# Tuning a minibinder against ribonuclease M5

The target was an archaeal ribonuclease M5, or possibly one domain of it, and the starting design was a 63-residue minibinder. All structures and binding outcomes described here were computed rather than measured.

Target sequence: MLVKGDNFPLTRKDVIDEIIRVNKLVIVEGQKDVSKLKKFGIFNVEQISRMPLYSFAEKIAKNHREVIILTDNDKAGSKLYSKLKKEFLRLGVTTDGSFRKHLAKLGISHVEGL

Starting design: QGLTLEELKASLARFLRRMERLIGEAFARVKREGSDESLEHYLRMVDESAAMYRRMKAEIAAQ

Structure prediction before any mutation:
Amino acid sequence: MLVKGDNFPLTRKDVIDEIIRVNKLVIVEGQKDVSKLKKFGIFNVEQISRMPLYSFAEKIAKNHREVIILTDNDKAGSKLYSKLKKEFLRLGVTTDGSFRKHLAKLGISHVEGL
Amino acid sequence: QGLTLEELKASLARFLRRMERLIGEAFARVKREGSDESLEHYLRMVDESAAMYRRMKAEIAAQ
């Protein structure tokens, strides 16, 4: 995961580099987030579609066993995170929220703000 | 007596198209308004429709 451990400050670059290294599907809220991540070289990205979250999660589960969830660290993004995590758990897909948490520690509450 | 597998699949497809429209509009309202009310409405629609979705999926799987 993030290899510097809890004792070291993690930079924005460290988080981005680790996302690239692990190459798991990254789920974001919207197209602006997709565009931002592409500028950093993160192309394995999917935005939450307008379809119901349970259908979206099933679509993702067809081709992915692990995902990174990068919804915004606000009330709506946190609710989306929780619901997506539950749907993925139901489908046997492993979710990773650690990148979202680390970005928040760096004062980055949304992907668009990178 | 009951619905055929094809009828069940067609029924699920119609349900999903309807839910995508209705829930999609609710999600757009959340992004537009950002209010607690709009978020609660959206989340309720997702939760209530999920129960029906799972029931329909289970019925199809039992065929």
């Amino acid at each position: 995961m993030l290899v510097k451990g809890d004792n070291f400050p993690l930079t924005r670059k460290d988080v981005i580099d680790e996302i690239i290294r692990v190459n798991k599907l990254v789920i974001v809220e919207g197209q602006k987030d997709v565009s931002k991540l592409k500028k950093f070289g993160i192309f394995n990205v999917e935005q939450i579609s307008r379809m119901p979250l349970y259908s979206f999660a099933e679509k993702i589960a067809k081709n992915h066993r692990e995902v990174i969830i990068l919804t915004d660290n606000d009330k709506a993004g946190s609710k989306l995170y929780s619901k997506l995590k539950k749907e993925f758990l139901r489908l046997g897909v492993t979710t990773d929220g650690s990148f979202r948490k680390h970005l928040a520690k760096l004062g980055i509450s949304h992907v668009e703000g990178l | 007596q009951g619905l055929t597998l094809e009828e069940l699949k067609a029924s699920l497809a119609r349900f999903l198209r309807r839910m995508e429209r209705l829930i999609g509009e609710a999600f757009a309202r959340v992004k537009r308004e950002g209010s607690d009310e709009s978020l609660e409405h959206y989340l309720r629609m997702v939760d209530e429709s999920a129960a029906m979705y799972r029931r329909m999926k289970a019925e199809i799987a039992a065929q």

The binder laid two helices against the target. On helix 1, E20 and I23 rested on the target's loop at P52, G24 made a backbone hydrogen bond to target R50, and F27 touched target L80.

On helix 2, L39, Y42 and L43 covered the target's helical surface from K75 to K83, flanked by salt bridges from D36 to target K75 and from D47 to target K83. Binder V46, S49, A50 and Y53 gathered around target Y54. Near the end of the helix, binder K57 paired with target E58, and binder R54 sat close to target R90.

Each trial mutated the best design so far, called the template. Mutations always refer to the binder.

Trial 1. Judged against the template, M19Y, I23M and D47E gave far weaker predicted binding. M19 had grazed target P52 and Y54, I23 had rested on that proline, and D47 had paired with target K83. The larger or longer replacements may have fitted poorly, but the mutant had no reliable pose to reveal a cause.

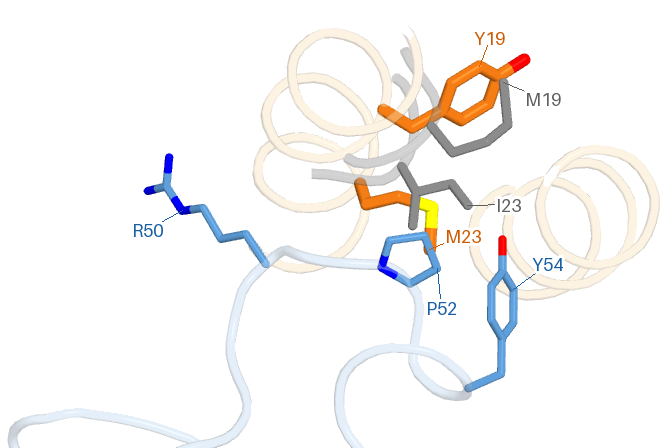
I23M and M19Y near target R50, P52 and Y54, with old side chains in gray, new ones in orange and target residues in blue. Throughout, dashed lines are the polar contacts of just the one model drawn; the description keeps to bonds found in a majority of the models.

Trial 2. If L39R went ahead, the template was predicted to be much the better binder. The leucine had lain against target K75 and A76, and the mutant could not be placed with confidence. Arginine probably spoiled a nonpolar contact while bringing positive charge to a lysine-rich surface.

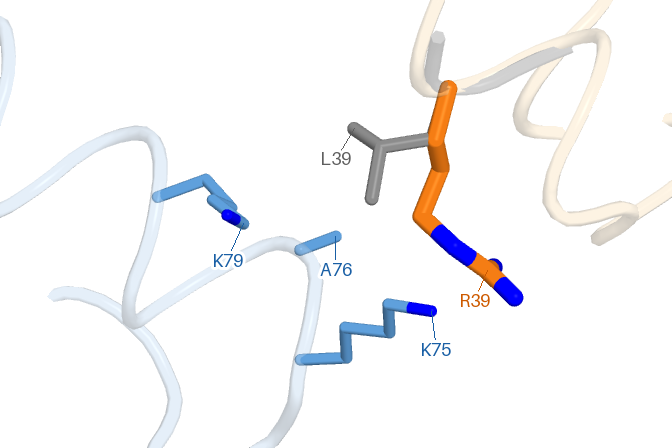
L39R overlaid on the template's pose, with target K75, A76 and K79.

Trial 3. According to the structural model, F27W, S49V and R54Y greatly decreased binding. No dependable complex emerged. Valine lacks the hydroxyl that S49 had offered target Y54, and tryptophan needs more room than F27 had occupied by target L80. Either could have hurt, and the effect of R54Y could not be separated from theirs.

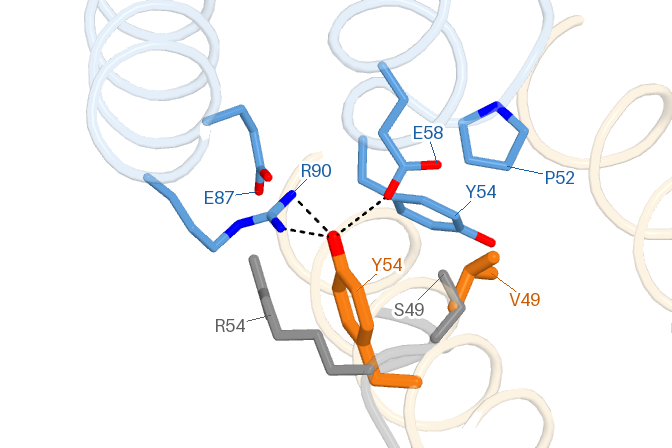
R54Y and S49V with target P52, Y54, E58, E87 and R90.

Trial 4. The A28P mutant was expected to bind far less avidly than the template. Alanine had only brushed target R50, yet the mutant found no convincing placement. Proline lacks the backbone hydrogen a helix relies on, so it likely distorted helix 1 right beside F27.

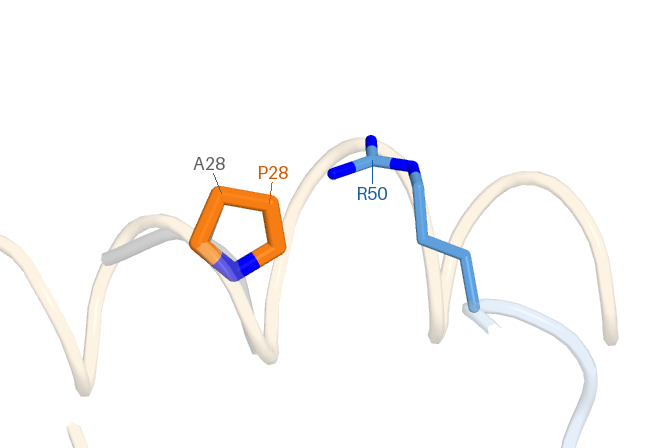
A28P overlaid on the template's pose, with target R50.

Trial 5. Compared with the template, D36Y and R54M sharply diminished predicted binding. The pose became uncertain. Methionine removed a positive charge near target R90, but tyrosine removed the acidic partner of target K75. Losing that salt bridge may have outweighed any relief from repulsion.

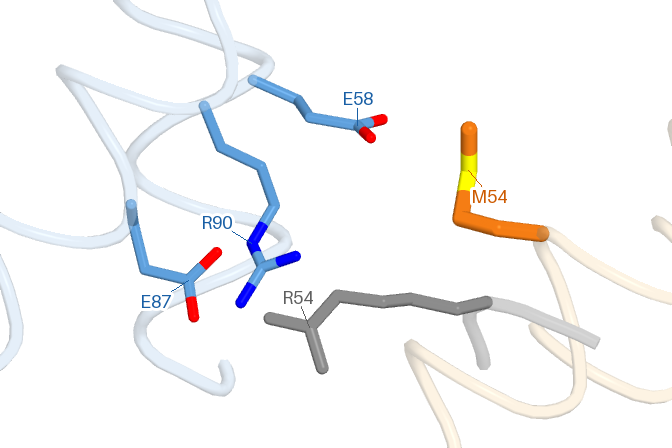
R54M overlaid on the template's pose, with target E58, E87 and R90.

Trial 6. With S38A and R54Y in place, the mutant was predicted to outperform the template. Position 38 made no lasting target contact before or after. The new tyrosine lay against target Y54 and R90 and hydrogen-bonded to target E87 and R90, although binder V46 lost its contact with target Y54. Trading charge repulsion for packing and hydrogen bonds plausibly explained the gain, though alanine may also have steadied helix 2. Both mutations entered the template.

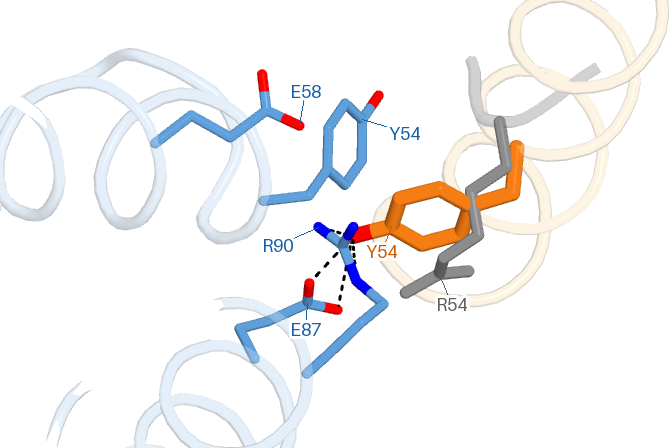
R54Y with target Y54, E58, E87 and R90.

Trial 7. In the model, H41D left binding essentially unaffected. Neither histidine nor aspartate kept any steady contact with the target, which probably explained why the added charge mattered so little. The mutation was not kept.

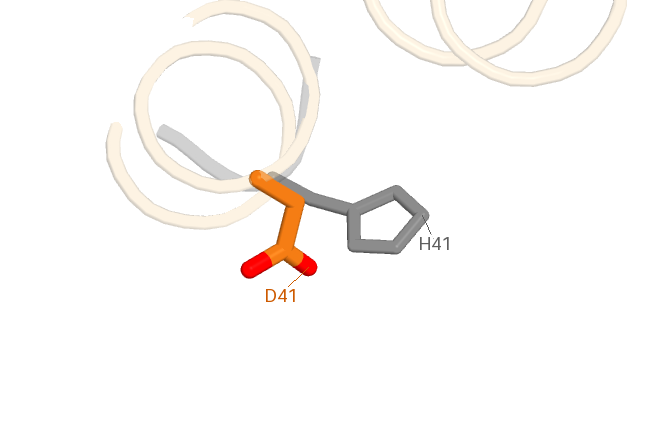
H41D, with no target residue near enough to draw.

Trial 8. The M19Q mutant was expected to bind more avidly than the template. Both side chains only skimmed target P52 and Y54, so their own contacts did not explain the result. Elsewhere, binder L16 settled on target Y54 and F27 gained contact with target S49 and R50, while K31 lost a salt bridge to target E29. The benefit may have come from a small reseating of helix 1. M19Q was carried forward.

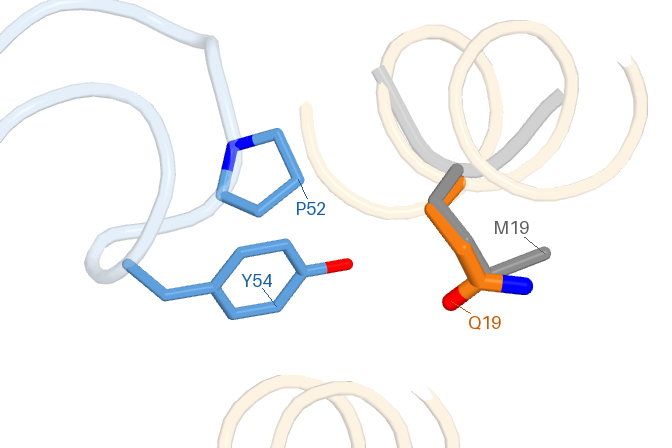
M19Q with target P52 and Y54.

Trial 9. Set against the template, E25P, F27D and D47K greatly reduced predicted binding. There was no trustworthy pose, and each mutation had a plausible cost. Proline could disrupt helix 1, aspartate removed the ring that had covered target I48, S49 and R50, and lysine put a like charge where D47 had attracted target K83.

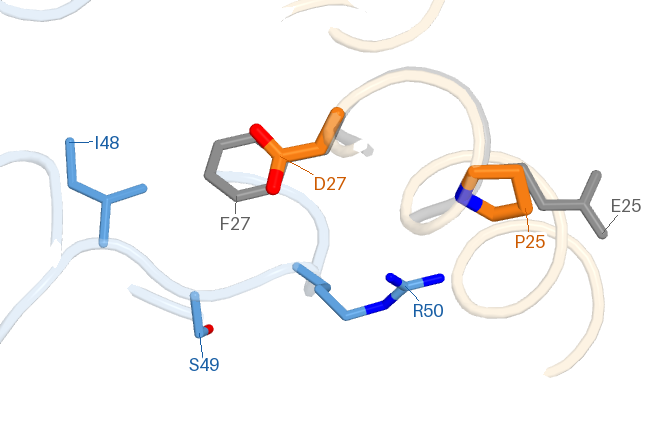
F27D and E25P overlaid on the template's pose, with target I48, S49 and R50.

Trial 10. If E25R, K31Q and D47L were made, the template was predicted to remain the better binder by far. E25 had lightly touched target R50, K31 had hydrogen-bonded to the backbone of target E29, and D47 had paired with target K83. The mutant's placement was unresolved, but removing two acids near basic target residues may have undermined the charge match.

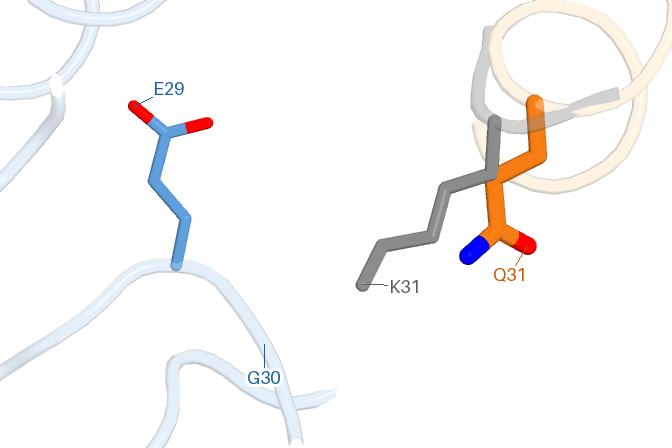
K31Q overlaid on the template's pose, with target E29 and G30.

Trial 11. According to the model, Q1N, L16Q and V46N increased binding. Position 1 had no steady target contact either way, and Q16 gave up the leucine's contact with target Y54. N46 kept the valine's packing against target L53 and added a hydrogen bond to its backbone. Binder Y42 also gained contact with target L53, as did L39 and E40 with target K79. The new hydrogen bond may have helped seat helix 2, though V46N was never tested alone. All three mutations joined the template.

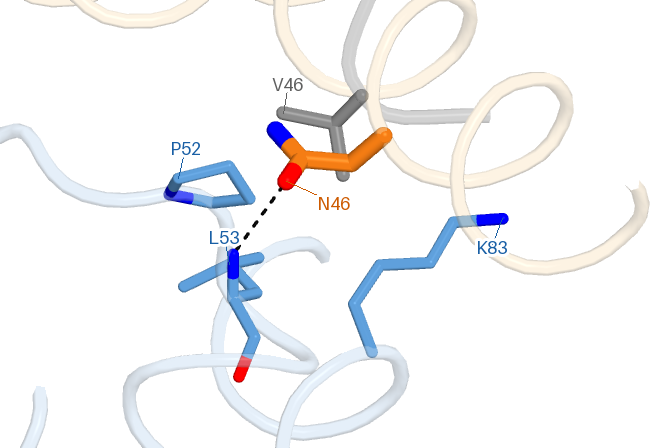
V46N with target P52, L53 and K83.

Trial 12. The mutant carrying G24Q and F27E was expected to bind much less avidly than the template. Q24 lay against target R50 and hydrogen-bonded to its backbone, but E27 scarcely reached that arginine, whereas phenylalanine had covered target I48 through R50. Binder K31 lost its bond to target E29, and L39 and E40 their packing against target K79. Losing the broad aromatic surface was the likelier cause.

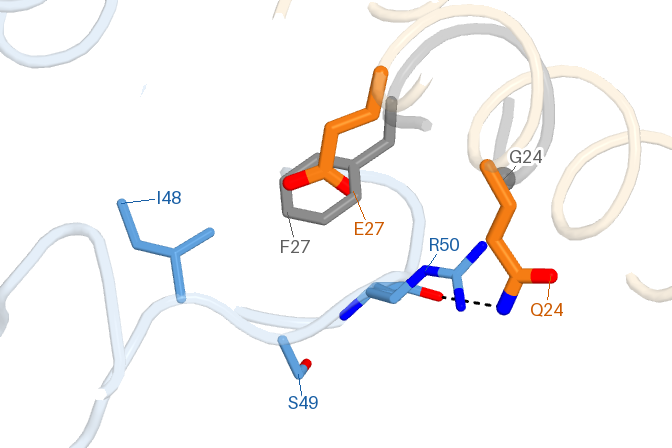
F27E and G24Q with target I48, S49 and R50.

Trial 13. Judged against the template, Y42V, L43V and Y53F gave far poorer predicted binding. V42 no longer reached target L53, and V43 held target K79 but lost K83. F53 still lay against target Y54 and E58 but had no hydroxyl to bond with the glutamate. Binder Y54 regained contact with target E87, while F27, K31 and L39 each lost a contact. Shorter side chains and the missing hydrogen bond probably loosened the fit.

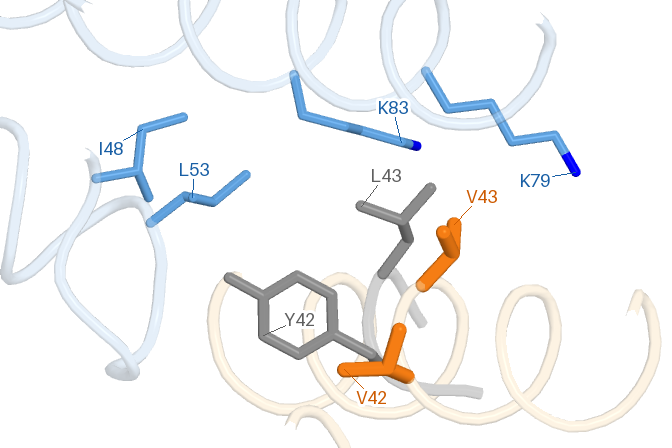
L43V and Y42V with target I48, L53, K79 and K83.

Trial 14. Had I23Y, L43K and K57V gone ahead, predicted binding would have fallen far below the template's. No credible pose was found. Tyrosine may have crowded target P52, lysine put positive charge where leucine had lain across target K79 and K83, and valine could not preserve the salt bridge to target E58.

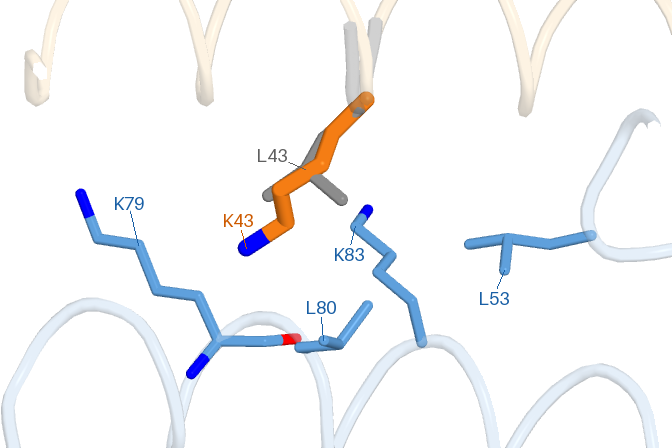
L43K overlaid on the template's pose, with target L53, K79, L80 and K83.

Trial 15. In the structural model, A28G left binding about the same. Glycine, like alanine, made only glancing contact with target R50. The methyl group thus seemed dispensable, supporting the idea that proline had done its damage here through the backbone. The template kept alanine.

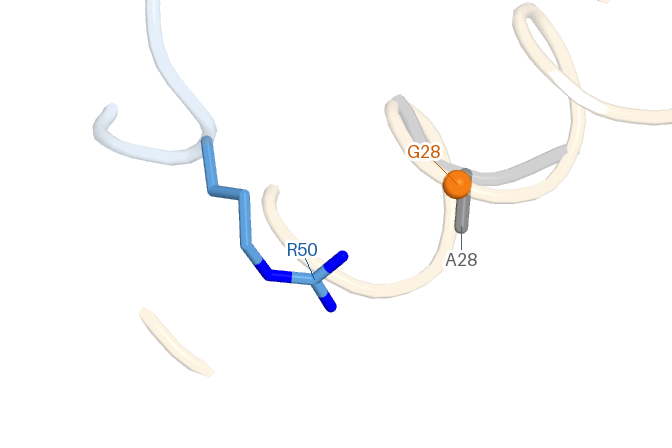
A28G with target R50.

Trial 16. The N46Q and S49A mutant was expected to bind less avidly than the template. Q46 preserved the packing and backbone hydrogen bond at target L53 and also reached target P52. A49 still touched target Y54 but lost the serine's hydrogen bond to it. Binder K31 let go of target E29, and L39 and E40 lost packing against target K79. Either the missing hydroxyl or a shift caused by the longer glutamine could have been responsible.

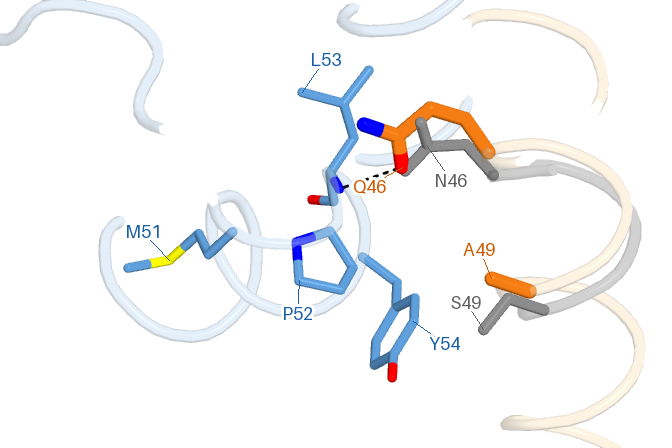
N46Q and S49A with target M51, P52, L53 and Y54.

Trial 17. Relative to the template, L43Q and K57H greatly diminished predicted binding. Q43 kept contact with target K83 but not K79, and H57 made no steady contact where lysine had paired with target E58. Binder E40 lost its packing and salt bridge with target K79, and Y42 left target L53. A restored hydrogen bond from binder Y54 to target E87 apparently could not offset these losses along helix 2.

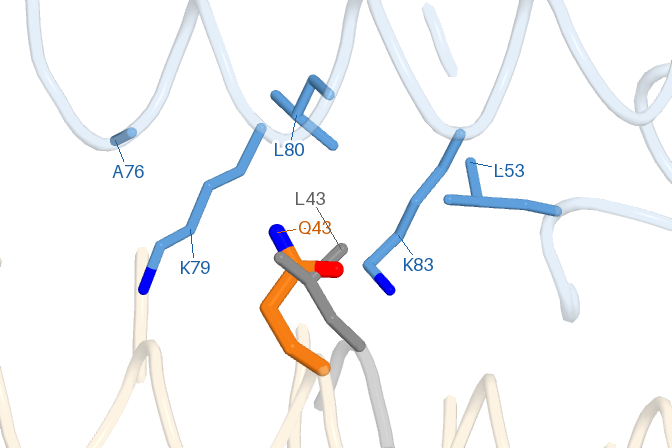
L43Q with target L53, A76, K79, L80 and K83.

The best design came from trial 11 and was predicted to bind far better than the start, with a confidently modelled interface. It carried Q1N, L16Q, M19Q, S38A, V46N and R54Y.

Final design: NGLTLEELKASLARFQRRQERLIGEAFARVKREGSDEALEHYLRMNDESAAMYYRMKAEIAAQ

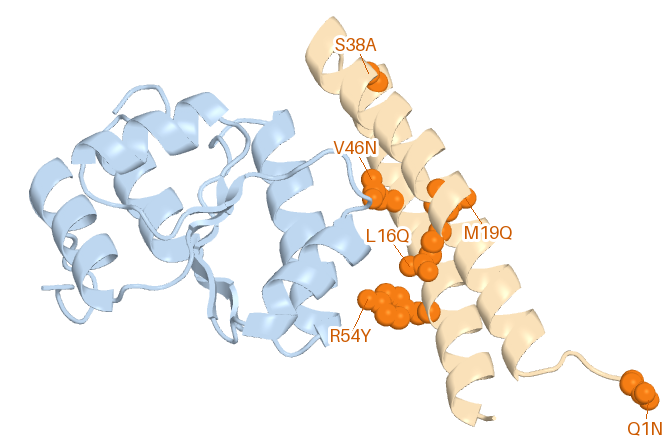
The final complex, with the target in pale blue, the binder in pale orange and side chains that differ from the start as orange spheres.

So what did this target want? Along its lysine-rich helix, the predictions favored nonpolar side chains bordered by acids. A lysine offers both a hydrocarbon stem and a charged tip, and the binder used both: L39 and L43 supplied packing, while D36, E40 and D47 paired with target K75, K79, K83 and K86.

Around target L53, Y54 and E58, the predictions favored side chains that could both pack and hydrogen-bond. Binder N46, S49 and Y53 filled that role, with Y42 resting on target L53 and K57 supplying a salt bridge to target E58. Beside target R90, the preferred designs had tyrosine rather than arginine at binder position 54. On helix 1, they kept F27 and I23 against the target's I48 to P52 loop, with glutamine at position 19, the only gain traced to a single mutation.

The predictions argued against proline within helix 1, positive charge facing the target's lysines, an acid in place of F27, shorter side chains at positions 42 and 43, and the loss of helix 2's salt bridges or hydrogen-bonding hydroxyls. Most of those changes came in combinations, so the clearest individual warnings were L39R and A28P.